The target is a lipoprotein from Hydrotalea, or possibly one domain of it: MKAKILMIFCLTGLIAGCSKNKYTTQPQLSLKSVSRTVVAKGQTLSFNIEFTDKEGDVQDSMWIQKVSKVCPTSPIANFTINFQVPNFPSTKNLKGNFDINFINNVTGTGYYYITGCGNVPDTCYFRFVLKDLAGHTSDTLVSPNIVLLP

The starting binder is a 124-residue nanobody (VHH): QVQLQESGGGLVQAGGSLRLSCAASEHTDDIVALGWFRQAPGKEREFVAAINWIFDSTYYADSVKGRFTISRDNAKRTQYLQMSSLKPEDTAVYYCAARIKRPGPRGLNDMDYWGQGTQVTVSS

The two are predicted to dock like this:
């Protein structure tokens, strides 16, 4: 039986502005912060990702891909995950944030488990794509290189 | 349910080329990745190549990197494996595979639907 890891997905920072048609119909992503780029065993890795969308209809799916530069064919170190964006009322010129949290190489913490390339450091990166309800996809957001320590 | 049909296999001399095709008969938009696997007689099925449709990213086994190229045509719901510089050790049944959208992590080998396979034979 595979362990299920709950990804905590927070939508914060809705903005009701006076500006009309401020954003595009393609959802836009930007990386606002990353908690650290060298992640020891048992440390969390957190991404804060800002999104914008003109129609506010981002409630289809968020896609995340981890890519290892060290063990690129390992099915454990390399994965794709998706999750449903929470349903909330759409607003014009929507702006918000995703908080995406992982934990390196420790299970049972309630954070989404990630691991690297066994007993050697894993230099990797993360890619993010948001798909809205109209079928528009964001450009791919790419993280800085992250080093996961064993 | 997704049905996959491979084509383009055959006999080829070492150093030659083949192009495999895989057409998906299913019209659902739930397919998110396509891949190729192969199985030689007496061996386990092994990963060859994959393309992720969401990230437009490609992956190759070390044994084929630089010689094989995976690509896709979204309009035709078809993927291709261009095989060049073929070697006798590439002889195998080649399987097309598809991954559909599901919650949770999906590694490179995690596929939901499989084709029937097409034989590739590389002679010395």
């Amino acid at each position: 039986m595979k362990a299920k890891i709950l990804m905590i997905f927070c939508l914060t920072g809705l903005i009701a502005g006076c500006s009309k048609n401020k954003y595009t119909t393609q959802p836009q992503l930007s990386l606002k912060s990353v908690s650290r780029t060298v992640v020891a065993k048992g440390q969390t890795l957190s991404f804060n990702i800002e999104f914008t969308d003109k129609e506010g209809d981002v409630q289809d799916s968020m896609w995340i891909q981890k890519v290892s530069k060290v063990c690129p064919t390992s099915p454990i170190a390399n994965f794709t995950i998706n999750f449903q964006v929470p349903n909330f009322p759409s607003t014009k010129n929507l702006k918000g944030n995703f908080d995406i949290n992982f934990i390196n190489n420790v299970t049972g913490t309630g954070y989404y488990y990630i691991t690297g390339c066994g007993n050697v450091p894993d230099t990797c990166y993360f890619r993010f794509v948001l798909k809205d309800l109209a079928g528009h996809t964001s450009d791919t957001l790419v993280s800085p290189n992250i080093v996961l320590l064993p | 349910q997704v049905q996959l049909q491979e084509s383009g296999g055959g006999l080829v001399q070492a150093g030659g080329s083949l192009r495999l095709s895989c057409a998906a008969s299913e019209h659902t938009d739930d397919i998110v990745a396509l891949g190729w696997f192969r199985q030689a007689p007496g061996k386990e099925r092994e990963f060859v190549a994959a393309i992720n449709w969401i990230f437009d990213s490609t992956y190759y086994a070390d044994s084929v990197k630089g010689r094989f190229t995976i690509s896709r045509d979204n309009a035709k719901r078809t993927q291709y494996l261009q095989m060049s510089s073929l070697k006798p050790e590439d002889t195998a049944v080649y399987y097309c595979a598809a991954r559909i959208k599901r919650p949770g992590p999906r590694g490179l080998n995690d596929m939901d639907y499989w084709g029937q396979g097409t034989q590739v034979t590389v002679s010395s």

The site consists mostly of target strands, including residues 60–67, 79–84 and 127–131, with loop residues such as P72, T73, P75, N78 and T140. Substitutions are always in the binder, numbered sequentially and not by an antibody scheme. All structures and outcomes here are computed, and none has been tested in the laboratory.

## Design 1

The starting binder has no reliable placement on the target, so R106 in CDR3 has no known partner. Does R106G raise, lower or preserve predicted binding?

It lowers it. The placement stays uncertain, so contacts cannot explain the drop, and the start remains the best design so far.

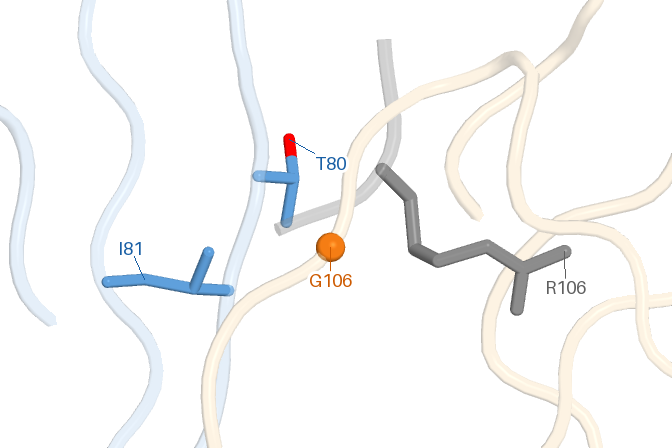
R106G near target T80 and I81, with the old side chain gray, the new residue orange and target residues blue. In every panel, a dashed line is a polar contact in that particular model; a bond that most other predictions lack is treated as absent in the text.

## Design 2

R106K/G107N changes two CDR3 residues, neither with established contacts. Is the predicted effect on affinity enhancing, neutral or detrimental?

Detrimental. Lysine keeps the positive charge and asparagine restricts the backbone more than glycine, but with the binder still unplaced, the cause is unclear. The pair is dropped.

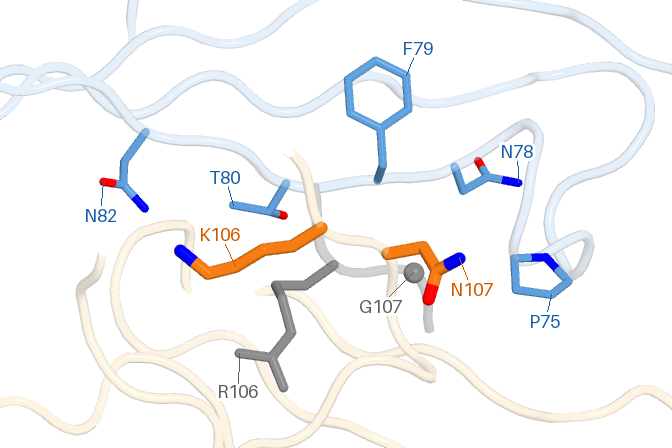
R106K/G107N with target P75, N78, F79, T80 and N82.

## Design 3

N52 in CDR2 also lacks a known partner. Should N52D be expected to bind worse than the best design so far?

No, about the same. D52 grazes target Q65 and T80, apparently too lightly to matter, and is not kept.

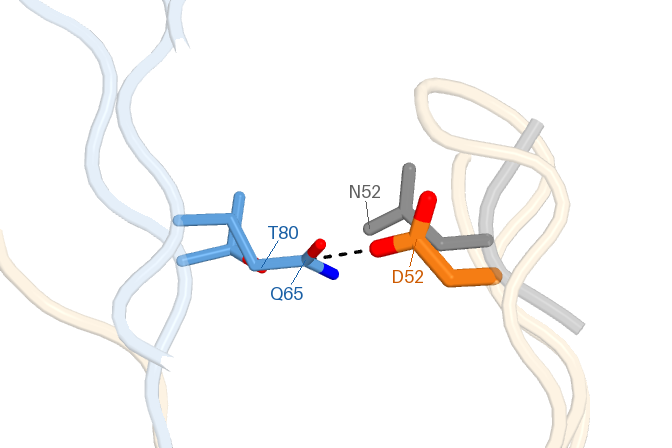
N52D beside target Q65 and T80.

## Design 4

Y59E/P105W alters CDR2 and CDR3 at positions with no dependable contacts. Is it tolerated without loss of predicted affinity?

Yes, and predicted affinity even improves. The binder now has a defined position: E59 forms a salt bridge with target R127, and W105 lies against target F79 and Y112. Charge pairing and aromatic packing could each help anchor it. Both substitutions are carried forward.

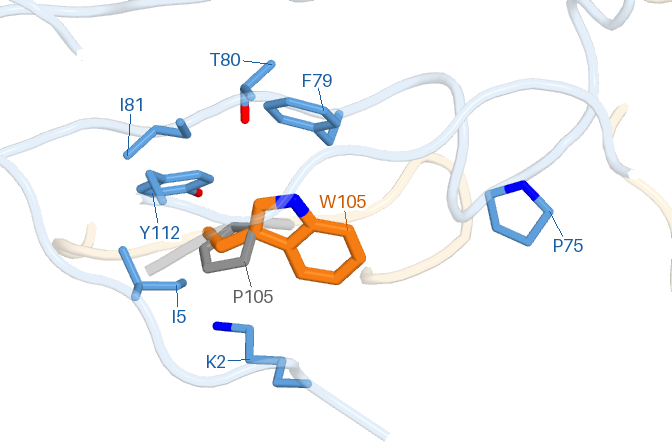
P105W among target P75, F79, T80, I81 and Y112.

## Design 5

Binder D56 has no consistent contact, and G107 brushes target P75, N78 and F79. Binder K101 pairs with target D60 and rests on W63, close to the like charge of K131. Is D56L/K101N/G107F a predicted improvement over the best design so far?

No, it is a large step backward, and the model can no longer place the binder. Losing the salt bridge or crowding the glycine position could be responsible. All three are discarded.

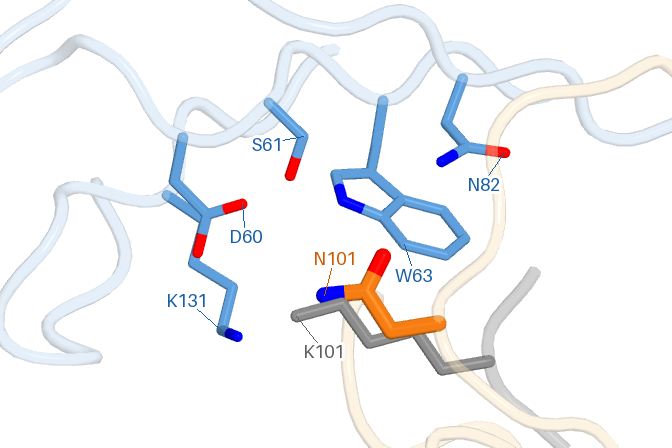
K101N with target D60, W63 and K131.

## Design 6

Binder R106 makes a backbone-to-backbone hydrogen bond with target T80. Does R106S raise, lower or preserve predicted binding?

It lowers it sharply, leaving no dependable binding position. Serine could make the same backbone bond, so the contacts do not explain the loss. R106 stays.

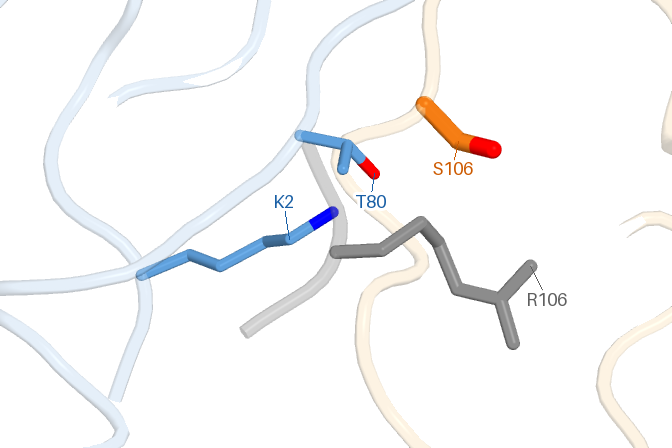
R106S near target T80, with the variant laid onto the earlier design's pose.

## Design 7

Binder F55 sits against target W63, I64, Q65, R127 and V129, while binder N109 touches target P75. Is F55S/N109D predicted to be enhancing, neutral or detrimental?

Strongly detrimental, and the placement becomes uncertain. Serine cannot cover the broad patch beneath the phenyl ring, a likely cause, although the new charge at 109 may contribute. Neither is kept.

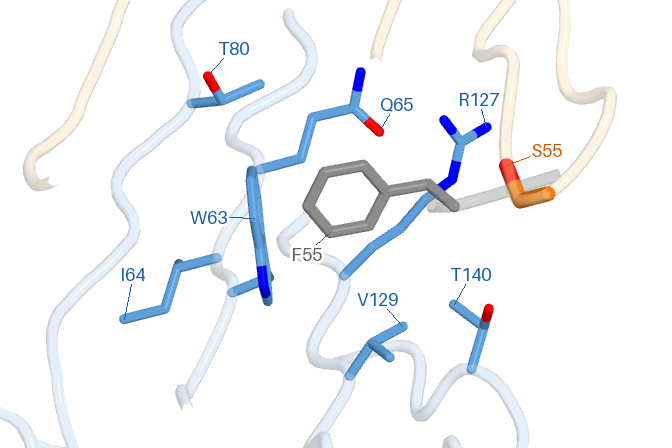
F55S with target W63, I64, Q65, R127 and V129, the variant laid onto the earlier design's pose.

## Design 8

P103 in CDR3 makes only glancing contact with target N82. Should P103E be expected to bind worse than the best design so far?

No, it should bind better. E103 leans on target F83, with no salt bridge. Its longer reach may help, as may freeing the backbone from proline's ring. It is carried forward.

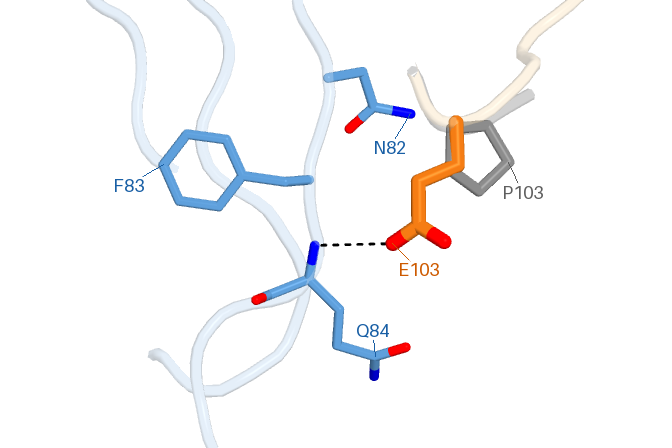
P103E beside target N82, F83 and Q84.

## Design 9

Binder L108 touches target T73 and P75 and shares a backbone hydrogen bond with N78. Binder N109 also touches P75. Is L108N/N109R tolerated without loss of predicted affinity?

Yes, and predicted affinity improves greatly. N108 keeps the backbone bond, hydrogen bonds to target Q65 and T80 and to the backbones of K66 and T80, and nestles against Q65, N78 and F79. R109 rests on target T73, and binder W105 trades target I81 for P75.

The binder loses the E59 salt bridge and a hydrogen bond from its R99 to target T80. The new amide network plausibly outweighs these, though this design cannot divide the credit. Both substitutions are kept.

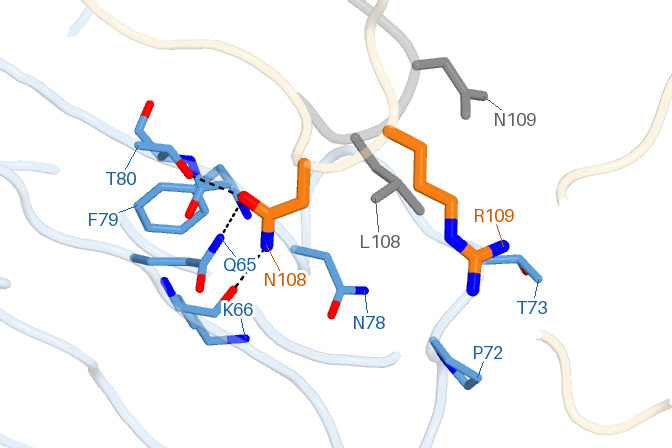
L108N/N109R with target Q65, K66, T73, N78, F79 and T80.

## Design 10

Binder K101 now rests on target W63 near K131, without its salt bridge, and N108 holds its hydrogen bond network. Is K101N/N108T a predicted improvement over the best design so far?

No, it is a large step backward. N101 still touches W63 and removes the like-charge pairing. T108 retains the N78 backbone bond and contact with N78 and F79, but loses the bonds to Q65, K66 and T80. That loss is the likelier cause, and the pair is dropped.

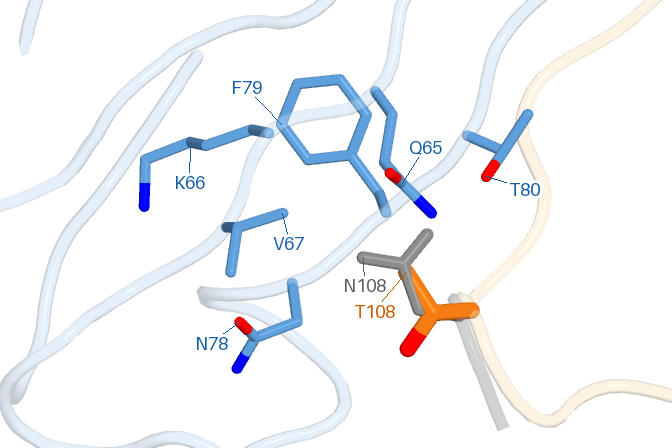
N108T with target Q65, K66, N78, F79 and T80.

## Design 11

Binder F55 covers the patch around target W63 and V129, and its backbone bonds to T140. Binder S57 hydrogen bonds to target R127, and G104 pairs backbones with target N82. Does F55Y/S57Q/G104S raise, lower or preserve predicted binding?

It lowers it greatly, and no reliable arrangement emerges. Each substitution adds bulk at an existing contact, so any could disturb the fit. None is retained.

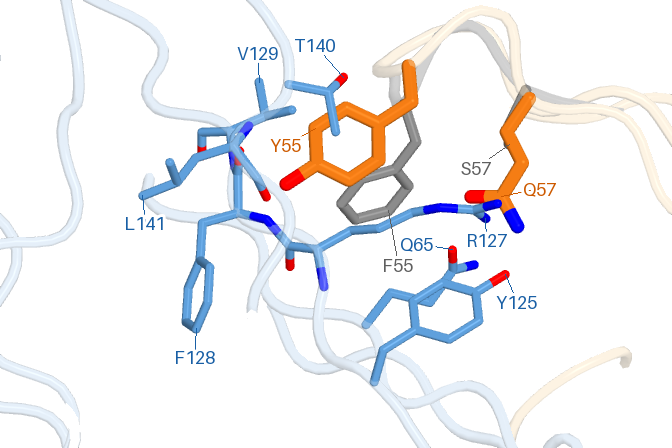
F55Y/S57Q with target Q65, R127, V129 and T140, the variant laid onto the earlier design's pose.

## Design 12

Binder N52 skims target Q65, W53 has no lasting contact, and R106 pairs backbones with target T80. Is N52D/W53L/R106S predicted to be enhancing, neutral or detrimental?

Enhancing. D52 hydrogen bonds to Q65, L53 stays clear of the target, and S106 keeps the backbone bond. Binder V32 gains contact with target W63, F55 with target F128, and the R102 backbone bonds to target N82.

Alone in earlier backgrounds, N52D was neutral and R106S very harmful, so their effects probably depend on the surrounding residues. All three are carried forward, with none individually credited.

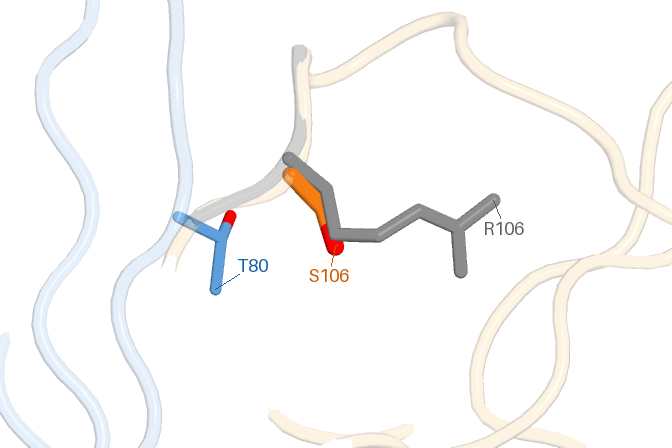
R106S beside target T80.

## Design 13

Binder I54 lies on target W63 and V129, and G107 lightly touches target P75, N78 and F79. Should I54M/G107D be expected to bind worse than the best design so far?

Yes, much worse. M54 keeps both partners, while D107 only skims P75. Binder D52 switches its bond from target Q65 to T80. Binder F55 leaves T80 and moves its backbone bond from target T140 to R127, though it now rests on T140. Either substitution could cause this apparent shift, and both are dropped.

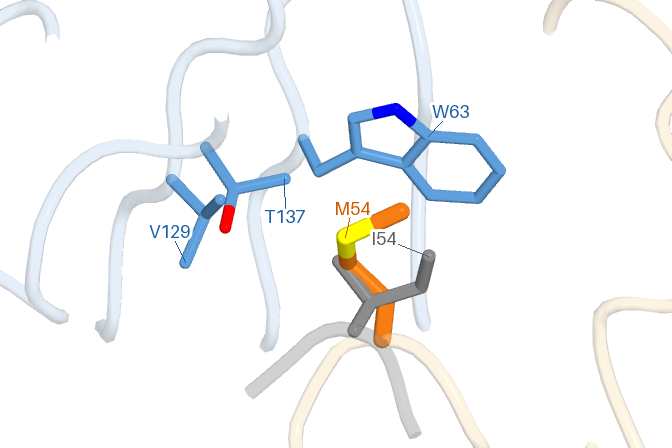
I54M with target W63, V129 and T137.

## Design 14

Binder E59 now just grazes target P72. Is E59M tolerated without loss of predicted affinity?

No, much predicted affinity is lost, along with a trustworthy placement. So faint a contact does not explain this, though the negative charge may matter indirectly. E59 stays.

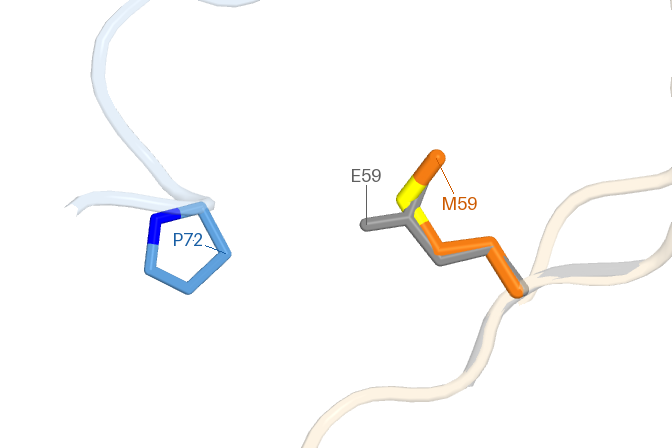
E59M near target P72, with the variant laid onto the earlier design's pose.

## Design 15

Binder N108 hydrogen bonds with target Q65, K66, N78 and T80. Is N108L, which restores the starting residue, a predicted improvement over the best design so far?

No, it is a step backward. Leucine still fits against Q65, N78 and F79 but makes none of those bonds. The bonds from binder D52 to Q65 and from F55 to target T140 also disappear. Since the two side chains are similar in size, this single substitution suggests that the amide matters. N108 stays.

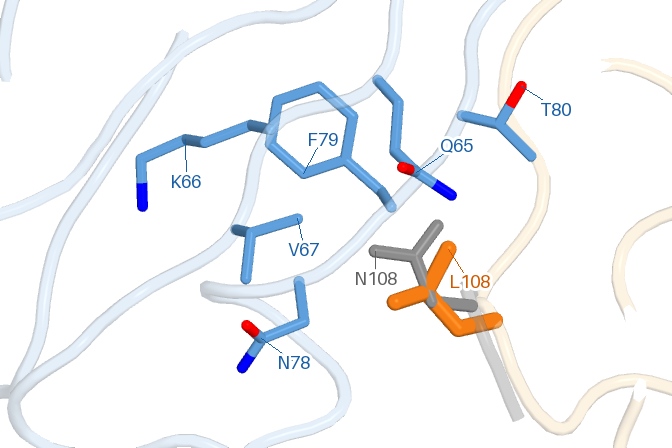
N108L with target Q65, K66, N78, F79 and T80.

## Design 16

Binder I54 contacts target W63 and V129, N108 makes its polar network, and R109 touches target T73. Does I54P/N108H/R109P raise, lower or preserve predicted binding?

It lowers it greatly, and the binder's position becomes uncertain. Two prolines may distort the loops, and histidine may not fit where asparagine does. All three are discarded.

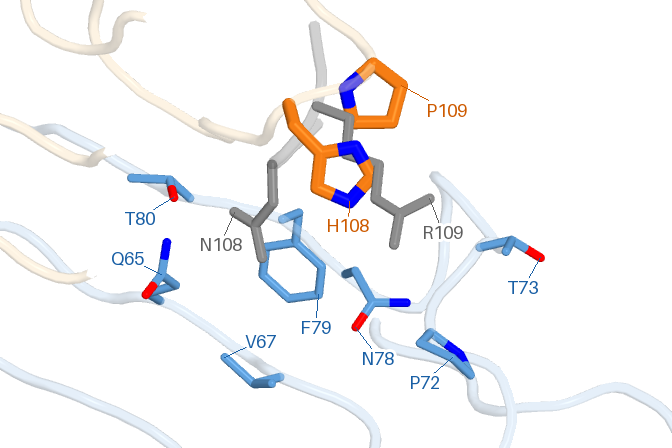
N108H/R109P with target Q65, T73, N78, F79 and T80, the variant laid onto the earlier design's pose.

## What this target wants

Design 12 is the best overall, with a confidently modelled interface and far better predicted binding than the start. It carries N52D/W53L/Y59E/P103E/P105W/R106S/L108N/N109R.

Its sequence is: QVQLQESGGGLVQAGGSLRLSCAASEHTDDIVALGWFRQAPGKEREFVAAIDLIFDSTEYADSVKGRFTISRDNAKRTQYLQMSSLKPEDTAVYYCAARIKREGWSGNRDMDYWGQGTQVTVSS

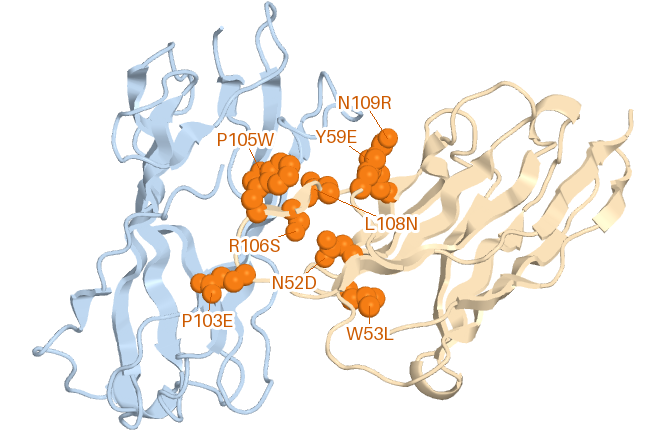
The final complex, with the target pale blue, the binder pale orange and side chains that differ from the start as orange spheres.

The predictions favor hydrophobic CDR2 side chains, I54 and F55, over target W63 and V129, with binder V32 and K101 also against W63. Beside them, binder D52 and S57 supply short hydrogen-bonding side chains for target Q65 and R127.

In CDR3, they favor a large aromatic at 105 against target P75 and F79, and backbone bonds from 102, 104 and 106 to target N82 and T80. Position 108 suits asparagine, whose amide can engage Q65, K66 and T80. Glutamate is favored over proline at binder 103 and over methionine at 59, although the final contacts show little reason why.

The predictions argue against replacing N108 or E59. Replacing I54, F55, K101 or G107 also fared badly, but only alongside other substitutions, so those warnings are less certain. Serine at 106 is favored only in the company it has in the final design.